# An antibody Fv against FAD synthase

The target is FAD synthase from Korarchaeum cryptofilum: MLEMGRRVMVAGTFDIIHEGHIKMLWSAKSLAGDDGELVVVVARDENVRKYKKREPILEESIRAYIVKNLKPVDRVVLGERDPIESVLKLRPDVIALGYDQWADENWLREELLKRGLNVEIVRLPRFGDSSSSSIVRRVIKLFCSSE

The starting Fv is: VH: QVQLQESGPGLVAPSQSLSITCTVSGFSRTSYLSNWVRQPPGKGLEWLGMILGGGFTIYNSALKSRLSISKDNSKSQVFLKMNSLHTDDTARYYCARDKLFIIVYWGQGTTVTVSS VL: DIVLTQSPASLSASVGETVTITCRASGNIYNNLAWYQQKQGKSPQLLVYYASKLADGVPSRFSGSGSGTQYSLKINSLQPDDFGSYYCQHQHEGFTFGGGTKLEIK

The predicted pose of the binder on its target:
Amino acid sequence: MLEMGRRVMVAGTFDIIHEGHIKMLWSAKSLAGDDGELVVVVARDENVRKYKKREPILEESIRAYIVKNLKPVDRVVLGERDPIESVLKLRPDVIALGYDQWADENWLREELLKRGLNVEIVRLPRFGDSSSSSIVRRVIKLFCSSE
Amino acid sequence: QVQLQESGPGLVAPSQSLSITCTVSGFSRTSYLSNWVRQPPGKGLEWLGMILGGGFTIYNSALKSRLSISKDNSKSQVFLKMNSLHTDDTARYYCARDKLFIIVYWGQGTTVTVSS
Amino acid sequence: DIVLTQSPASLSASVGETVTITCRASGNIYNNLAWYQQKQGKSPQLLVYYASKLADGVPSRFSGSGSGTQYSLKINSLQPDDFGSYYCQHQHEGFTFGGGTKLEIK
């Protein structure tokens, strides 16, 4: 009666993919075990505009296509407008949060329990220093600001 | 149940390399993630690194230039190699396995003495 | 890297007393902190994970608390078997142990 493979869920925008994303996805995949799966929920463009107050650089279909083709990823779905609905539909065994992802873990666990879902919530370690915002700032510096 | 057994060289000369084998017995589907930790005599615990199910390795940044962790799933073994040894590398070396990035299972450890 | 500062380095107490050990992180570790007990000559044993969750088989007189950068391990009603060394560890970044606390019988 040892643990079987697990469904692990990761959610995010996944706009400009960088090495930090790849390391994070591999660490999340390790939680799934041999027979488990890593499912990535890609935020819809509407939610990116609403939450981040800007246009995504790549539209959701392109972002999902890129993520689907990353080696650690078994499945990709587009997120629901309400993040809780994405979790309820997917019914993961584990939700893996990014190392600095804002989330009230206790509130999330309690809310899901009210809905009949007992999920392990794991905050992934930080790997490396890359970020989408630092890449964008670098691009601006190299191509747009010289004086 | 799950047991971890370290096997190492005991005594090694400075500037040489050490190799330690961790053999896992018992059955656990959650034991993808293996860690190495060391403890110098009379001192605290120092995490060395880990290997994930996909073979991806993460090392202590201060030591990573000298460390190599690998595994052989067919033999249920995980390996630690450390190059360019100093006398400060004298320690008890543990292999350990985590569950969801929490170290839960520890071997008994093996002592490595670095001395001429 | 995030450094854990554990205090006190050593502590003497009598059976039946309550003690508290603290662990301060140099940056937010988002409750990704564990506590380990190590008895003389033995391997470490997990006590607490995610700052406050008790590991299986650990007596309820042990408890963890804290958030952000400040964390504590409390041991109520010390038993003879509780004497030894205690380590905090984070797995947020740099996977660091604290310096340890030696708990000795008075």

Numbering is sequential along each chain. Binder residues are labelled heavy-chain or light-chain; all others are the target's. Structures and binding effects alike are computed and await experimental confirmation.

At the outset, heavy-chain Leu100 and Phe101 in CDR-H3 lie between the helix bearing Leu31 and the stretch from Glu120 to Pro125. CDR-L3 follows the Pro125–Arg126 loop, while CDR-H1 reaches the target's N-terminus. Each mutant is built on the best design so far, the incumbent.

## 1. Heavy-chain S28N

Heavy-chain Ser28, in CDR-H1, has no steady target contact. Relative to the incumbent, S28N seems to strongly disfavor complex formation. The mutant cannot be placed reliably, which the contacts do not explain.

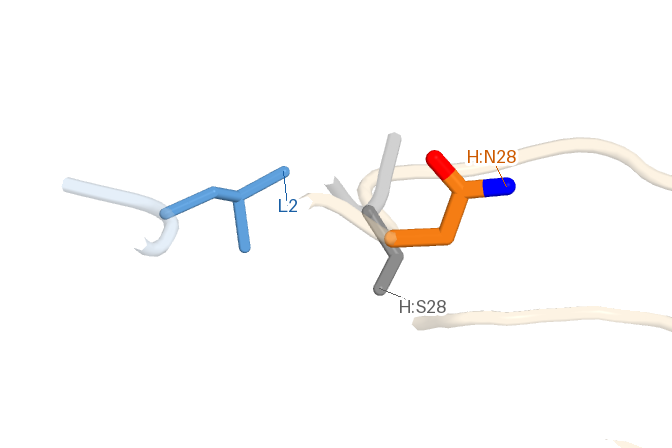
Heavy-chain S28N on the earlier pose near Leu2, with the old side chain gray, the new orange and target residues blue. In every panel, a dashed line is a polar contact in that particular model; a bond that most other predictions lack is treated as absent in the text.

## 2. Heavy-chain F56L, light-chain K53R

Heavy-chain Phe56 (CDR-H2) rests against Lys23, and light-chain Lys53 (CDR-L2) sits near the like-charged Arg109. The binder bearing both edits is predicted to stick better and becomes the incumbent. The leucine keeps the Lys23 contact; the arginine, still near Arg109, adds a salt bridge to Glu120. That pairing may help, though neither edit is isolated.

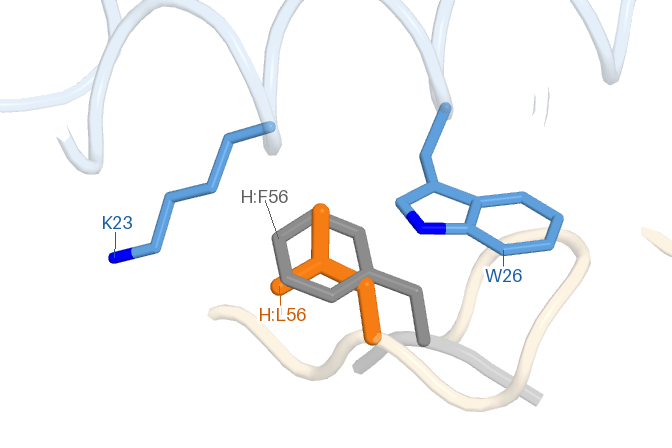
Heavy-chain F56L beside Lys23 and Trp26.

## 3. Heavy-chain T30F and L56R

Heavy-chain Thr30 (CDR-H1) grazes Asp34, and heavy-chain Leu56 meets Lys23. Once these edits are made, the modelled interaction is severely undermined. No dependable pose emerges. Repulsion between arginine and Lys23, or crowding by phenylalanine, could be responsible.

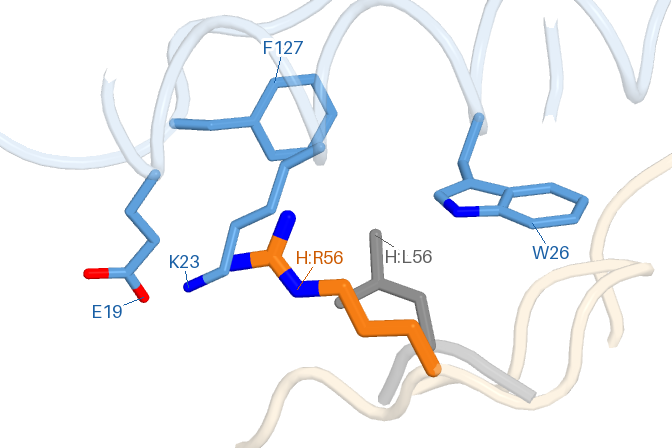
Heavy-chain L56R on the earlier pose, with Glu19, Lys23, Trp26 and Phe127.

## 4. Light-chain Q91R and H92L

In CDR-L3, light-chain Gln91 brushes Pro125, while light-chain His92 contacts Tyr99 and shares a backbone hydrogen bond with Arg126. Placed in the incumbent, the edits favorably shift predicted binding, and both are kept.

The arginine lies against Pro125 and hydrogen-bonds to the backbones of Arg123 and Arg126. The leucine touches Tyr99 and Arg126, retaining a hydrogen bond to the latter. The pose shifts and the Glu120 salt bridge disappears, but a fuller grip on this loop plausibly compensates.

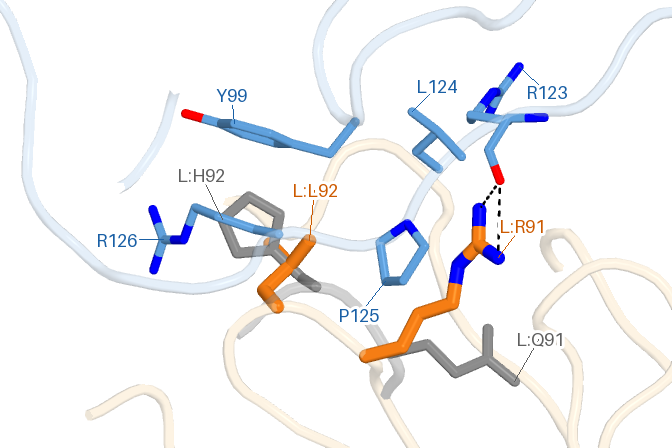
Light-chain Q91R and H92L with Tyr99 and Arg123 through Arg126, the old binder laid onto the new pose.

## 5. Heavy-chain L56Y

Heavy-chain Leu56 still leans on Lys23. Compared with the incumbent, L56Y seems to disfavor complex formation. Tyrosine keeps that contact, but light-chain Leu92 loses its hydrogen bond to Arg126. An aromatic ring here may seat the Fv less well than the smaller leucine.

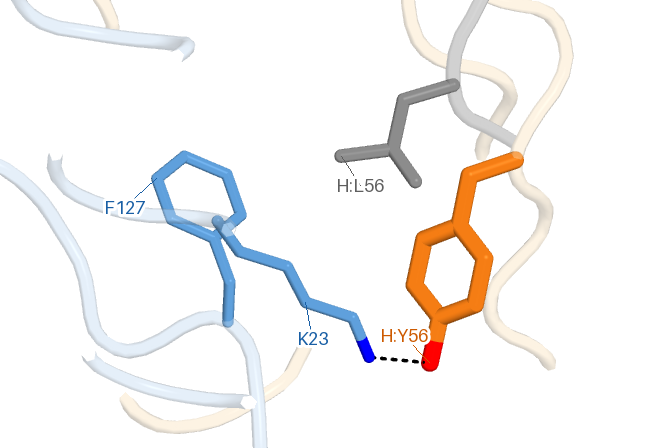
Heavy-chain L56Y beside Lys23 and Phe127.

## 6. Heavy-chain L100D

Heavy-chain Leu100 now makes only glancing contact with Glu120 and Val122. The binder bearing L100D is expected to stick better and takes over as incumbent.

Aspartate forms a salt bridge with Arg6 and nestles against Leu31 and Val122, while heavy-chain Thr30 gains a hydrogen bond to the Asp34 backbone. Trading a loosely held hydrophobic group for a charge partner apparently outweighs the proximity of Glu120.

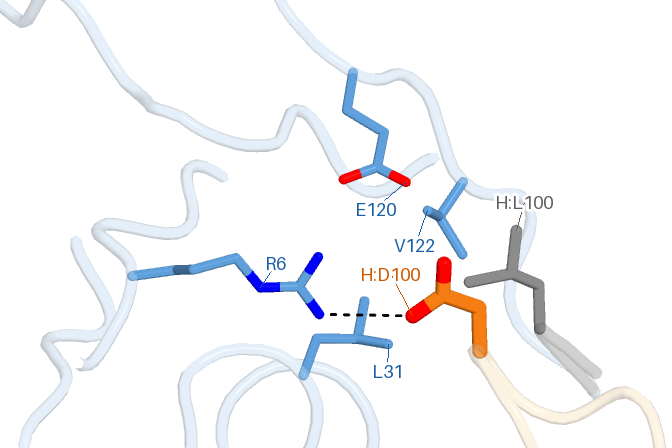
Heavy-chain L100D among Arg6, Leu31, Glu120 and Val122.

## 7. Heavy-chain S31G, light-chain E93D

Heavy-chain Ser31 (CDR-H1) touches Leu31. Light-chain Glu93 (CDR-L3) shares a backbone hydrogen bond with Arg126 and lies near the like-charged Asp129. With these edits, the computed interaction is roughly preserved, and the incumbent stays.

Aspartate gains a salt bridge to Arg126, but glycine only skims the target and heavy-chain Arg29 loses its salt bridge with Glu3. Gains and losses may cancel.

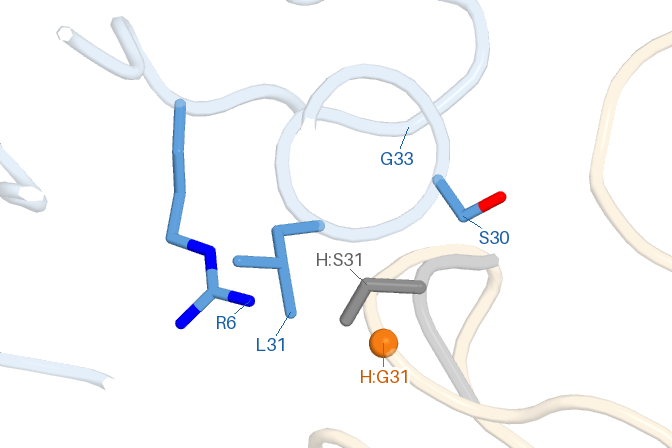
Heavy-chain S31G with Arg6, Ser30, Leu31 and Gly33.

## 8. Heavy-chain S31G and L33F

In CDR-H1, heavy-chain Ser31 and Leu33 contact Leu31 and Ser30, respectively. These edits unfavorably shift predicted binding. Phenylalanine reaches both target residues and glycine neither, while hydrogen bonds to Asp34 and Ser30 vanish. The larger ring may displace the neighboring loops, though it is never tried alone.

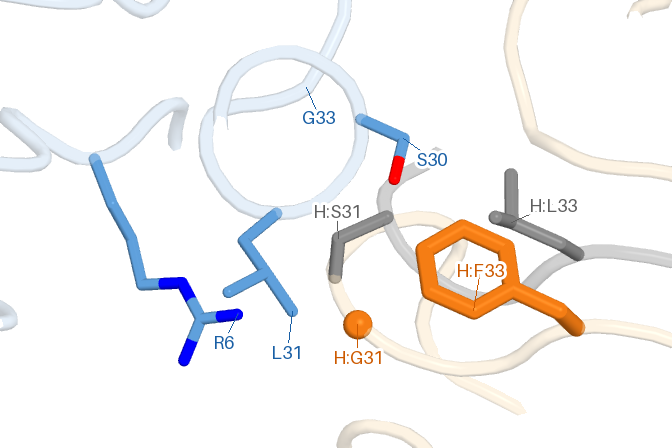
Heavy-chain S31G and L33F with Arg6, Ser30, Leu31 and Gly33.

## 9. Heavy-chain G53D, light-chain Y50R

The backbone of heavy-chain Gly53 (CDR-H2) hydrogen-bonds to Ser30. Light-chain Tyr50 (CDR-L2) lies against Arg123 and bonds to its backbone. Relative to the incumbent, the pair seems to disfavor complex formation.

Aspartate merely touches Ser30, and arginine turns to a salt bridge with Glu120 and a hydrogen bond to the Ile121 backbone. These evidently fail to replace the original contacts.

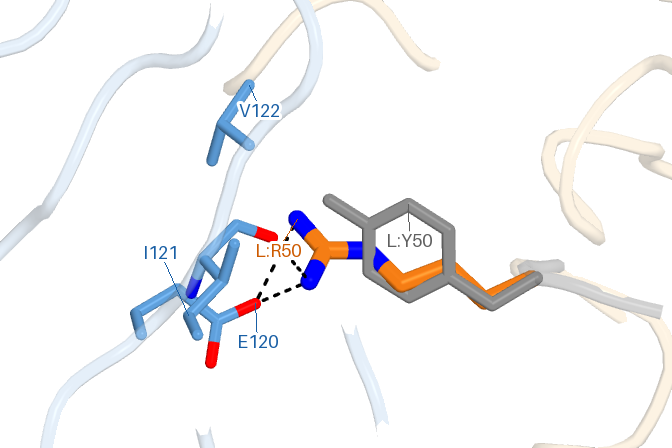
Light-chain Y50R with Glu120, Ile121 and Val122, the old binder laid onto the new pose.

## 10. Heavy-chain R29L, light-chain Y50F

Heavy-chain Arg29 (CDR-H1) pairs with Glu3 despite nearby Arg6, and light-chain Tyr50 holds Arg123. The binder bearing these edits is predicted to stick far worse. The pose moves, and neither new residue keeps a steady contact. Removing a charge and a hydroxyl probably releases two polar anchors at once.

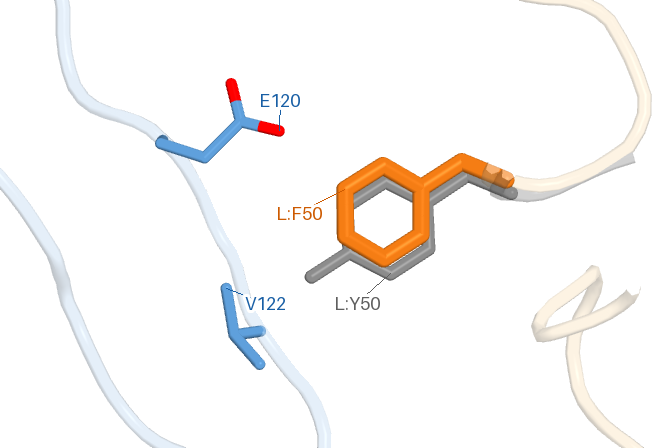
Light-chain Y50F with Glu120 and Val122, the old binder laid onto the new pose.

## 11. Heavy-chain R29K and F101E

Heavy-chain Arg29 engages Glu3, while heavy-chain Phe101 sits among Ser27, Leu31, Leu124, Pro125 and Phe127. Once both are replaced, the modelled interaction is badly undermined. No reliable pose remains. Burying glutamate in this largely nonpolar pocket is probably costly, but the lysine may contribute too.

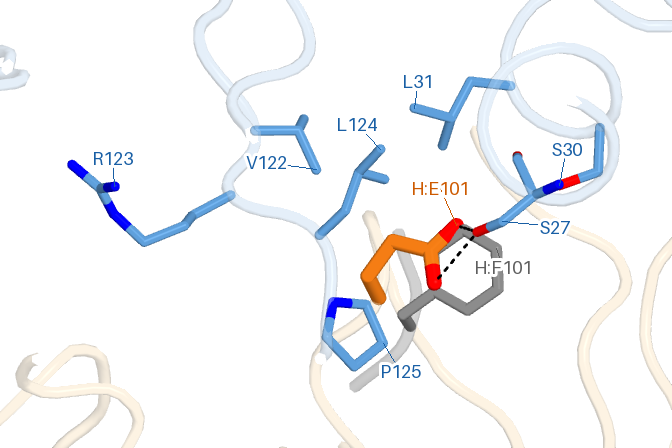
Heavy-chain F101E with Ser27, Ser30, Leu31 and Val122 through Pro125.

## 12. Heavy-chain F27P, light-chain L92F

Heavy-chain Phe27 (CDR-H1) touches Glu3; light-chain Leu92 contacts Tyr99 and Arg126. The edits leave predicted binding about where it was and are not retained. Proline loses contact, while phenylalanine keeps both neighbors without the hydrogen bond to Arg126. Both positions may tolerate some variation.

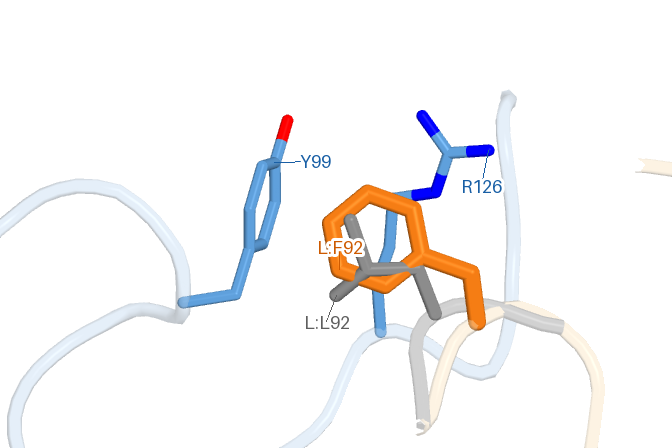
Light-chain L92F beside Tyr99 and Arg126.

## 13. Heavy-chain R29K and F101W

Heavy-chain Arg29 pairs with Glu3, and heavy-chain Phe101 fills the pocket beside Leu31. Against the incumbent, these edits seem to strongly disfavor complex formation.

Lysine makes no steady contact. Tryptophan hydrogen-bonds to the Ser27 backbone but loses Leu124, and hydrogen bonds to Ser30 and Arg126 break elsewhere. The ring may be too large, or lysine a poor substitute for arginine.

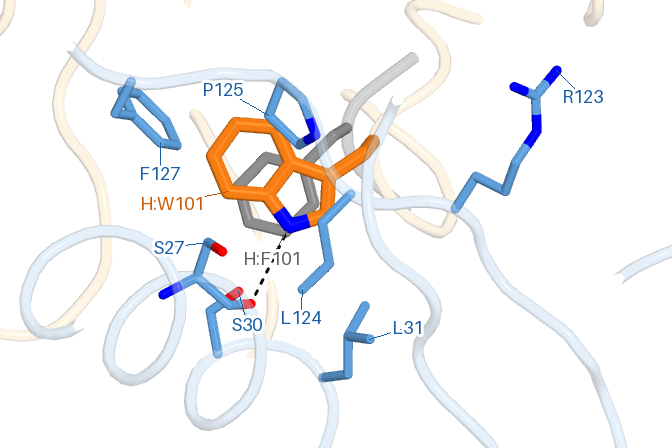
Heavy-chain F101W with Ser27, Ser30, Leu31, Arg123 through Pro125, and Phe127.

## 14. Light-chain R91Y and L92V

Light-chain Arg91 bonds to the Arg123 and Arg126 backbones, and light-chain Leu92 rests on Tyr99 and Arg126. The binder bearing these edits is expected to stick worse. Tyrosine only brushes Pro125; valine keeps Tyr99 and a backbone bond to Arg126. Losing the arginine's hydrogen bonds is a likely cause, although CDR-H1 also loses contacts.

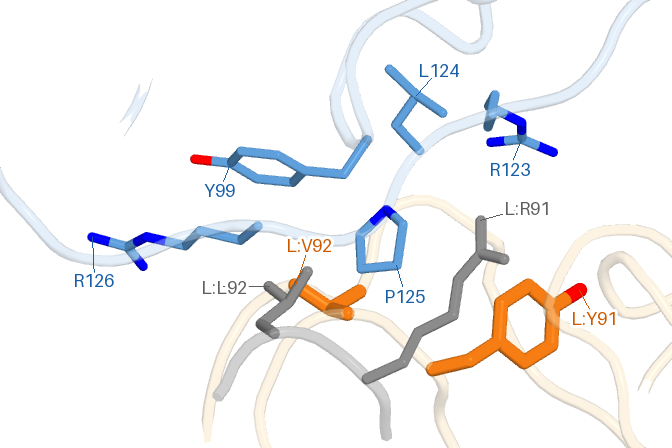
Light-chain R91Y and L92V with Tyr99 and Arg123 through Arg126.

## What the target asks of a binder

The best design overall is mutant 6: VH: QVQLQESGPGLVAPSQSLSITCTVSGFSRTSYLSNWVRQPPGKGLEWLGMILGGGLTIYNSALKSRLSISKDNSKSQVFLKMNSLHTDDTARYYCARDKDFIIVYWGQGTTVTVSS VL: DIVLTQSPASLSASVGETVTITCRASGNIYNNLAWYQQKQGKSPQLLVYYASRLADGVPSRFSGSGSGTQYSLKINSLQPDDFGSYYCQHRLEGFTFGGGTKLEIK

It carries heavy-chain F56L and L100D with light-chain K53R, Q91R and H92L. Its interface is confidently modelled, and its predicted binding far exceeds that of the start.

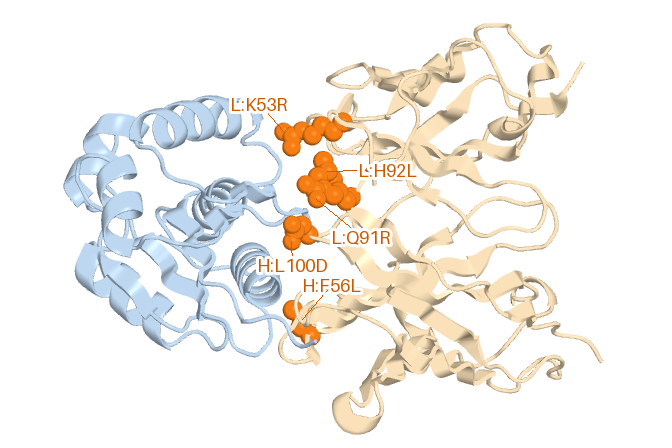
The final complex, with the target pale blue, the binder pale orange and changed side chains as orange spheres.

The predictions favor a nonpolar center surrounded by polar anchors. Heavy-chain Phe101 fills the pocket, and an acid at heavy-chain 100 meets Arg6, the only gain traced to a single edit. Light-chain Arg91 and Tyr50 hydrogen-bond to the Arg123 backbone, while leucine or phenylalanine at light-chain 92 covers Tyr99. Leucine suits heavy-chain 56, beside Trp26, and light-chain Arg53 ends up paired with Glu105.

The predictions discourage asparagine at heavy-chain 28 and tyrosine at heavy-chain 56. On the weaker evidence of paired edits, they also argue against replacing heavy-chain Arg29, putting charge or extra bulk at heavy-chain 101, or giving up hydrogen bonds to the target's backbone for a new salt bridge.